Scientist: A phenylalanine on a target loop stands out at this largely acidic site. The target is aminoglycoside 6'-N-acetyltransferase from Hyphomicrobiales, and the design is a 66-residue minibinder.

Target: MSASPYSFEPVTEADLGLLGRWIATPHVAAWWGEVESELEGIRSDLADPAMEAFIVAHAGRPIGFLQSYVVHAEPDHPYADQPAGARGIDQFIGEADMVGLGHGTAFIRRFCEMLERAGVPRIVTDPNPSNARAIRAYEKAGFRPLEERDTPFGRVLLMARDGAAQRGQQ

Starting binder: KPKFRDGPGAFNRQARILRRMIAEVPRREELLARLEELNPNFVLYYLERHDRELHEAYLAALRRAQ

Co-folded model of the target and the binder:
């Protein structure tokens, strides 16, 4: 595995101030919810083994946030039709000066490689269908669109990246 | 723009919170008031599948708040 300038540092209580500032920033706020609600959710997730949340750093500088969850941890999850072992991800770049420079694609790809190495057969994500920037970043990171889907939280574009075991014929 | 962010992590989180509320808030009236803290679309989706009696009570409470 080659060296990477990206690291994924588990979120702690000490990060909530930074996360709040990022979520309030216009380019994040366009797609993410109210700051207090999001922070309470992230704090709650710290105690859930089915959720992993990270500060993404580039060359030591915190630049963004990524979370990963076990799809089938909730049997009635709106994506329960995805394969056993599937994980979902969501993310944002927090630092405005780092947007549009390819960092999103790069750290999404790196994180997905880590999950696939750990044996995850499929990774899903669900950007808003109108979020062209996020969709392009996911496509460049190896995700393909599956379908638009109505969920209890709104309409999404469900996208998937399949691990080597899912794709591979060896 | 929605009050709550859409996403798969939000579903798992809200399911966990809702289960805790049900387990920890014994009085029906107080529980219904606490459910107002959650996304009503999520609460309806979850309760319809897991607790039909509470689902009906929650719907009635939503209608009274209209």
């Amino acid at each position: 595995m080659s060296a990477s300038p990206y690291s994924f540092e588990p979120v702690t209580e000490a990060d909530l101030g930074l996360l709040g500032r990022w979520i309030a920033t216009p380019h994040v706020a366009a797609w993410w919810g109210e700051v207090e609600s999001e922070l309470e959710g992230i704090r709650s997730d710290l105690a859930d083994p089915a959720m992993e949340a990270f500060i993404v750093a580039h060359a030591g500088r915190p630049i963004g946030f990524l979370q990963s969850y076990v799809v089938h941890a909730e049997p009635d999850h709106p994506y329960a039709d995805q394969p056993a072992g599937a994980r979902g991800i969501d993310q944002f770049i927090g630092e405005a000066d780092m947007v549009g420079l390819g960092h999103g694609t790069a750290f999404i790809r790196r994180f997905c490689e880590m999950l696939e190495r750990a044996g995850v057969p499929r990774i899903v994500t669900d950007p808003n269908p109108s979020n062209a920037r996020a969709i392009r970043a996911y496509e460049k990171a190896g995700f393909r669109p599956l379908e638009e889907r109505d969920t209890p939280f709104g309409r999404v574009l469900l996208m998937a990246r399949d691990g080597a075991a899912q794709r591979g014929q060896q | 723009k929605p009050k709550f962010r859409d996403g798969p992590g939000a579903f798992n989180r809200q399911a966990r919170i809702l289960r805790r509320m049900i387990a920890e808030v014994p009085r029906r009236e107080e529980l219904l008031a606490r459910l107002e803290e959650l996304n009503p679309n999520f609460v309806l989706y979850y309760l319809e599948r897991h607790d039909r009696e509470l689902h009906e009570a929650y719907l009635a409470a939503l209608r009274r708040a209209q």

Colleague: Every structure and outcome here is computed, and none is confirmed by experiment. That phenylalanine is the target's F153. The binder approaches the site mainly through its opening loop and its first and third helices.

Scientist: Does N41D, in the third helix, tend to improve or spoil binding?

Colleague: Neither, by prediction. Aspartate rests against the target's P152 just as asparagine does, though binder D6 loses a hydrogen bond to the target's G154 backbone. The starting design remains the current lead.

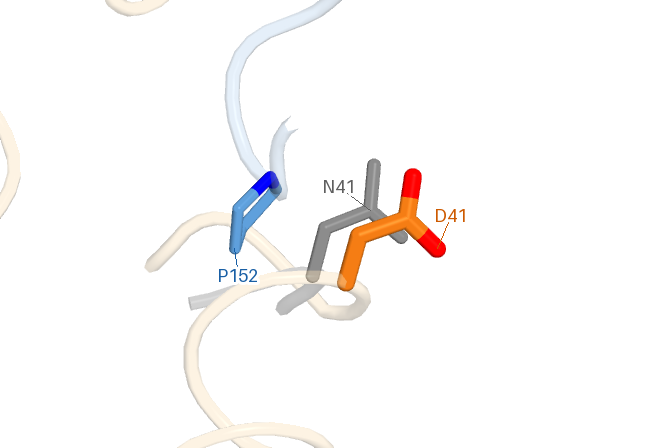
N41D beside target P152, with the old side chain gray, the new one orange and the target blue. These views use one predicted model apiece and draw its polar contacts as dashes; the description keeps to bonds found in a majority of the models.

Scientist: How would you describe the impact of A10M+R13H, in the first helix?

Colleague: Negligible, the prediction suggests. Methionine reaches the target's G41. Histidine gives up arginine's salt bridge to target D45 but touches E40 and hydrogen-bonds to S44, so gains may offset losses.

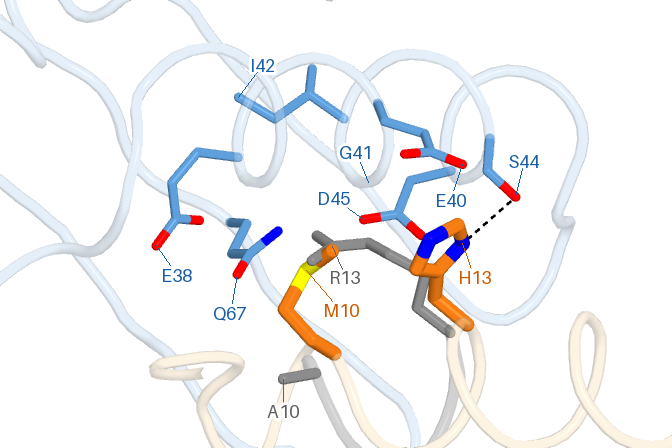
A10M+R13H with target E40, G41, S44 and D45.

Scientist: Can R5N+N41D out-bind the current lead?

Colleague: No, it is predicted to tie. In the opening loop, R5 lies against target W32, pairs with E38 and D90, and hydrogen-bonds to Q67. Asparagine only grazes E38, while binder D41 stays on target P152. The contacts don't explain why that loss costs so little.

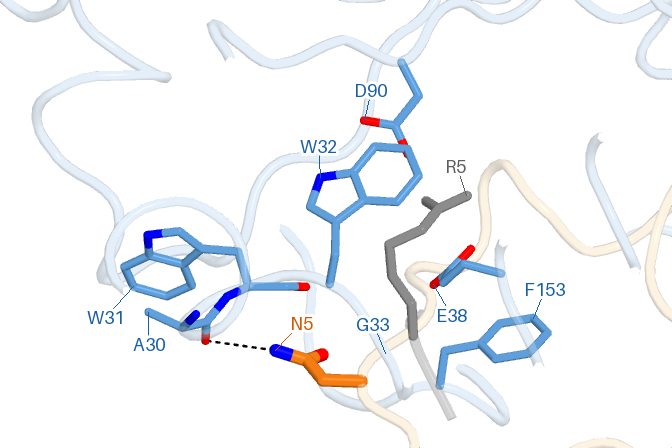
R5N with target W32, E38 and D90.

Scientist: Does R13F+R19Y help or hurt?

Colleague: It is predicted to hurt. These first-helix arginines form salt bridges with target D45 and E74, respectively. The variant cannot be placed reliably, but removing both positive charges plausibly weakens the match to this acidic surface.

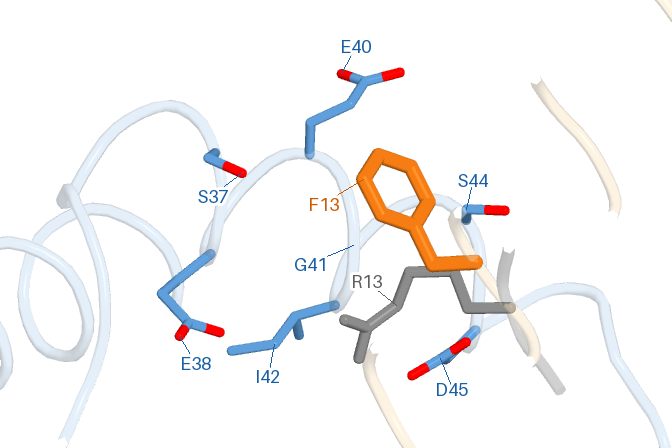
R13F with target E38, G41 and D45.

Scientist: What is the impact of K3I+R16N?

Colleague: Most likely negligible, as modelled. Isoleucine settles against target G33, which the loop lysine hardly reaches. In the first helix, asparagine replaces R16's salt bridges to target D45 and D48 with a hydrogen bond to D48, perhaps preserving enough of the attachment.

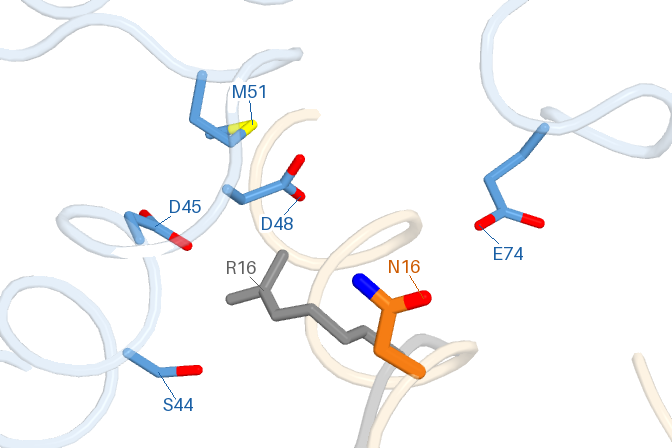
R16N with target S44, D45 and D48.

Scientist: Can A10S+H50N beat the current lead?

Colleague: No, its predicted binding falls far short. Beforehand, A10 just brushes target F153, and H50 in the third helix hydrogen-bonds to target D76. Losing that bond could matter, but without a dependable pose or separate variants, neither mutation can take the blame.

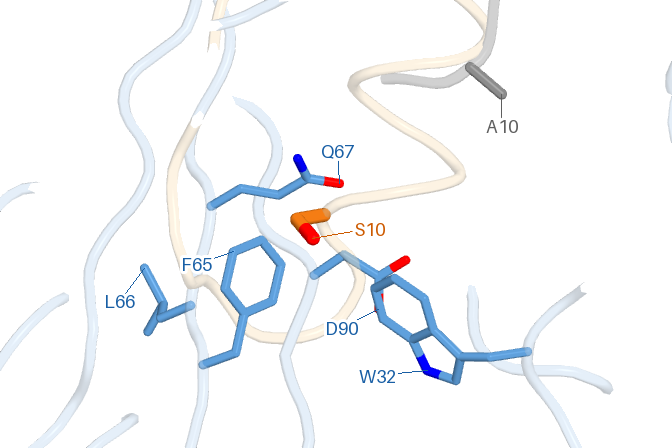
A10S laid onto the earlier design's pose, with target W32, Q67 and D90.

Scientist: Does G9Y+A15K improve binding or spoil it?

Colleague: It spoils predicted binding badly. Loop residue G9 sits near target M51 and Y69, and A15 in the first helix rests on target E74. Larger side chains may not fit there, although the new arrangement is too uncertain to confirm crowding.

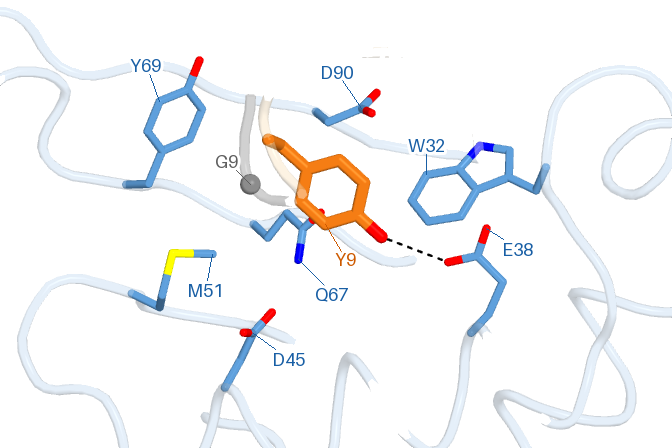
G9Y with target M51, Q67 and Y69.

Scientist: How would you describe the effect of P2K+A10Q?

Colleague: Positive, by prediction, and this becomes the current lead. Glutamine reaches farther than alanine, hydrogen-bonding to target E38 and leaning on F153. Position 2 has no lasting contact either way, but its loop rearranges: binder K3 bonds to the target's A29 backbone, D6 switches to target N128, and P8 moves from target Y69 to P78. Either mutation could be responsible.

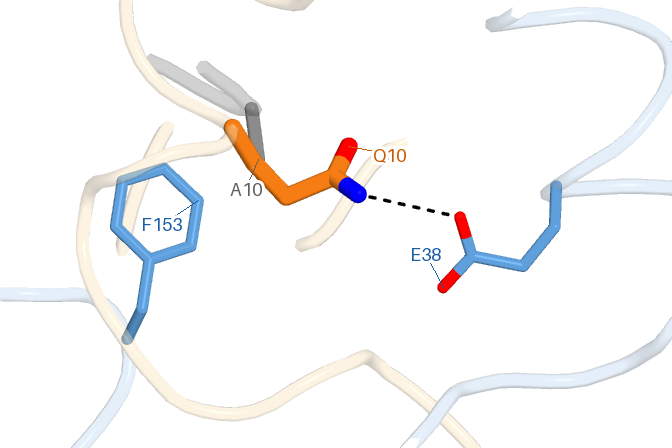
A10Q with target E38 and F153.

Scientist: Can R5H out-bind this new lead?

Colleague: No, the prediction is a tie, so arginine stays. Histidine keeps the packing against target W32 and E38, and hydrogen-bonds to E38 and D90 in place of the salt bridges. A full positive charge seems optional here.

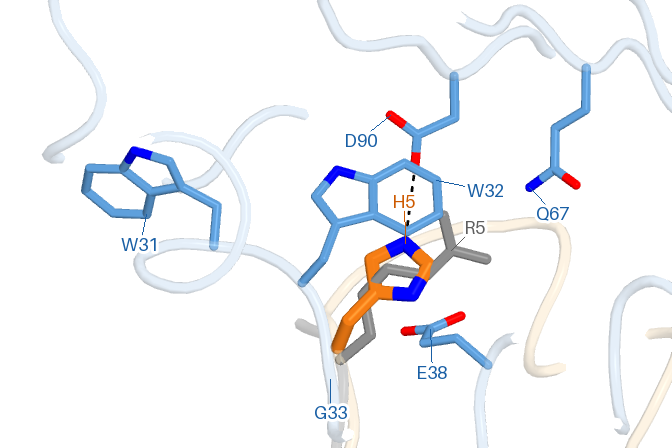
R5H with target W32, E38 and D90.

Scientist: Does N39H+E53G tend to help or harm?

Colleague: It is predicted to help, and both mutations carry forward. Loop residue N39 only skims target P152 and F153, whereas histidine packs against F153, plausibly because its ring offers a broader surface. Position 53, in the fourth helix, has no stable contact before or after, but an indirect contribution is possible.

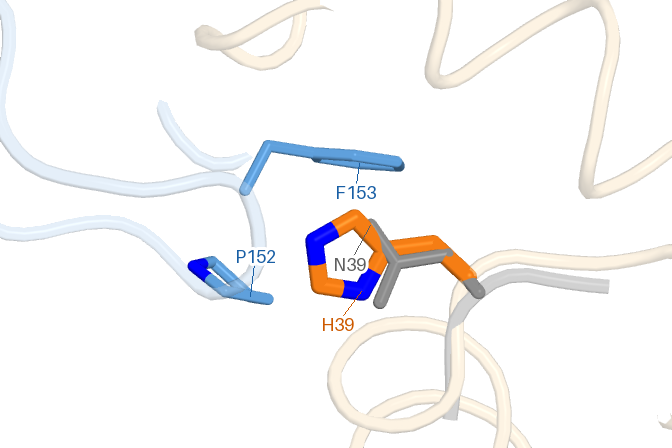
N39H with target P152 and F153.

Scientist: What impact does K3F+F11H have?

Colleague: A negative one, as computed. K3 now hydrogen-bonds to the target backbone at A29, W32 and E34, and phenylalanine loses those bonds. In the first helix, F11 nestles among target E74, D76, H77, P78 and F153, while the smaller histidine lets go of D76 and F153. Both losses may count.

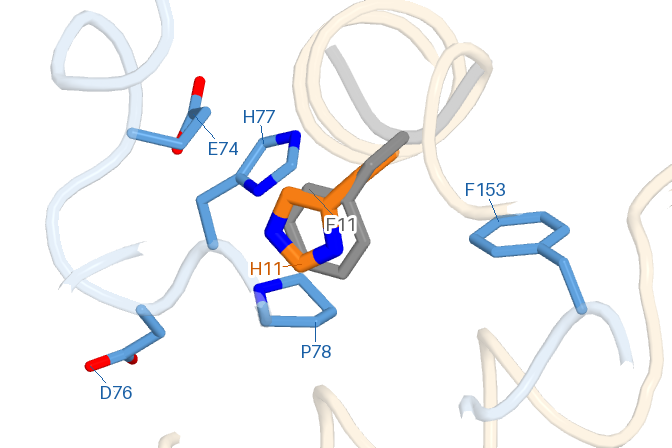
F11H with target D76, H77, P78 and F153.

Scientist: Can A15N+N41W outdo the current lead?

Colleague: No, it is predicted to fall far short, with no trustworthy pose. The original residues rest on target E74 and P152, respectively, and both replacements are bulkier. This step again enlarges A15, which suggests tight space without isolating the cause.

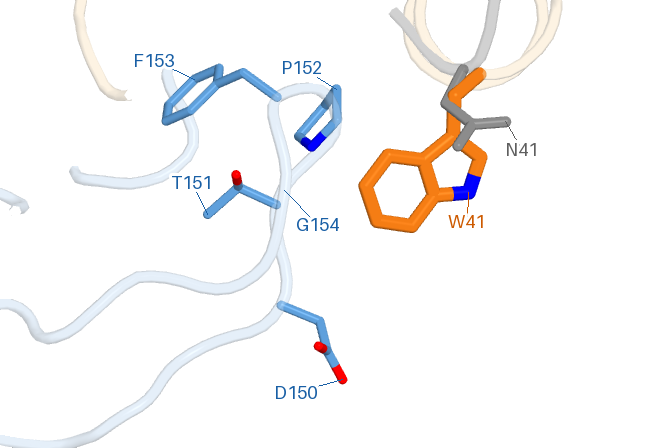
N41W with target T151, P152 and F153.

Scientist: Does K3M+N41D improve or spoil binding?

Colleague: It spoils it, in the prediction. Methionine keeps the backbone-to-backbone bond with target E34 but loses those to A29 and W32, and its side chain cannot donate hydrogen bonds. Binder D41 still touches target P152. Since N41D alone ties on the starting design, losing lysine is the likelier cause.

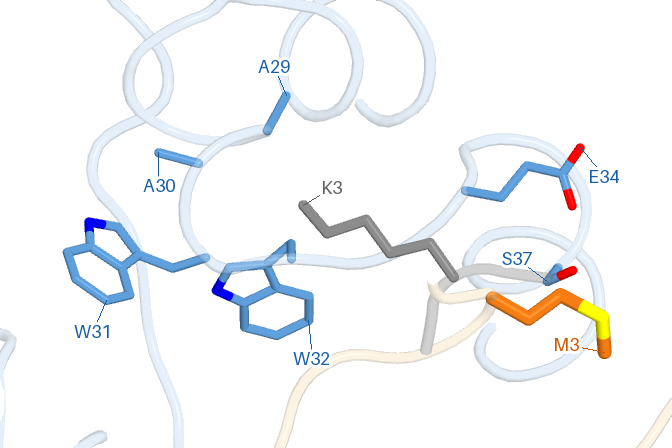
K3M with target A29, W32 and E34.

Scientist: How would you rate D6H+F11W?

Colleague: Strongly negative for modelled binding. Histidine trades D6's hydrogen bond to target N128 for packing on D126, F153 and V156. Tryptophan keeps F11's partners and adds target P152. However, binder G7 and P8 lose backbone bonds to target F153 and H77, so the extra bulk may displace the opening loop.

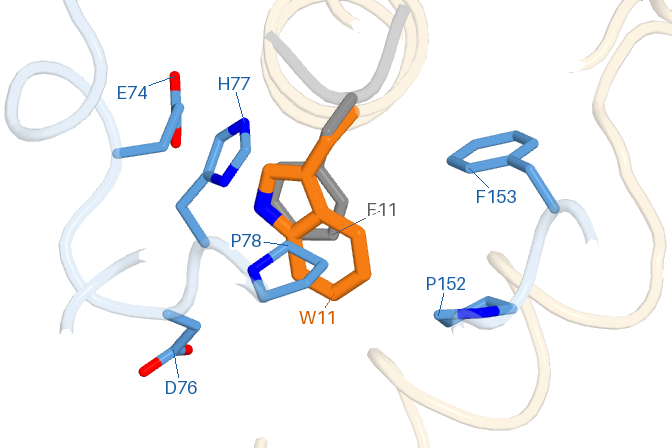
F11W with target H77, P78, P152 and F153.

Scientist: Can G9S+N12F out-bind the current lead?

Colleague: No, it is expected to fall short. Serine bonds to target Q67, where glycine's backbone bonds to D126. In the first helix, phenylalanine spreads across target residues including M51, Y69 and V71 but sacrifices N12's bond to the target's V70 backbone. Binder P8 also leaves target H77 and P78. The added packing apparently fails to compensate.

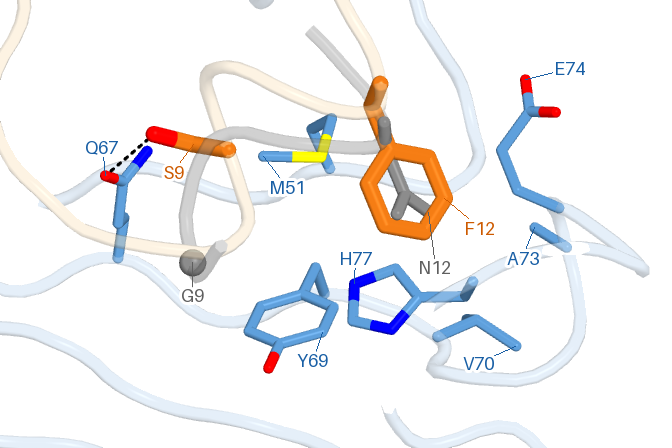
G9S+N12F with target M51, Q67, Y69 and V70.

Scientist: Does P8D+Q10E help or hurt?

Colleague: It hurts predicted binding greatly. Proline sits among target H77, P78 and Y79, whereas aspartate lands near the target's D90 and D126. Glutamate keeps glutamine's contact with target F153 but lies close to E38. Both put negative charge beside negative charge, so repulsion is a likely explanation.

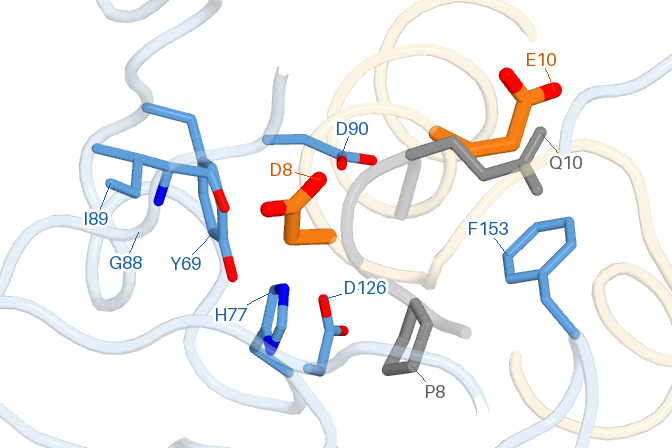
P8D+Q10E with target D90, D126 and F153.

Scientist: What is the impact of P8A?

Colleague: Positive, by prediction, making it the current lead. Alanine touches less of the target but keeps the packing on P78 and Y79, and its backbone bonds to target D126 as well as H77. Unlike proline, it has a backbone NH to donate, which may outweigh binder G7's lost bond to target F153.

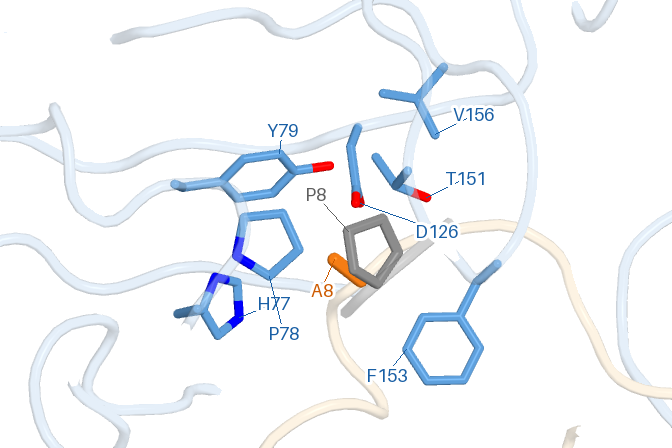
P8A with target H77, P78, Y79 and D126.

Scientist: Which design ranks highest overall?

Colleague: The one carrying P2K+P8A+A10Q+N39H+E53G. Its predicted binding is far better than the starting design's, and its interface is modelled with confidence.

Final binder: KKKFRDGAGQFNRQARILRRMIAEVPRREELLARLEELHPNFVLYYLERHDRGLHEAYLAALRRAQ

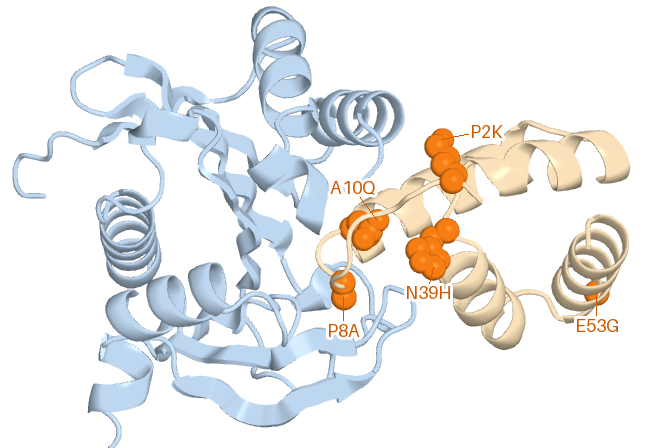
The final complex, with the target pale blue, the binder pale orange and side chains that differ from the start as orange spheres.

Scientist: So what does this target want from a binder?

Colleague: The predictions favor surrounding target F153 with the rings of binder F11, H39 and F42 and the glutamines at 10 and 14. They also favor a hydrogen-bonded opening loop: lysine at 3 reaching the target backbone, aspartate at 6 meeting target N128, and small residues at 8 and 9 bonding through their own backbones.

In the preferred design, binder N12 bonds to target V70, Y45 and H50 bond to target D76, and arginines at 13, 16 and 19 meet the acidic surface. On the starting design, variants with a polar replacement at 13 or 16 hold level, and position 5 also tolerates change.

The predictions disfavor acids at binder positions 8 and 10 together, aromatics at both 13 and 19, and variants that enlarge 9 or 15 or replace F11. Those warnings come from paired mutations, so individual blame stays uncertain. Extra packing appears a poor trade when it costs hydrogen bonds to the target's backbone.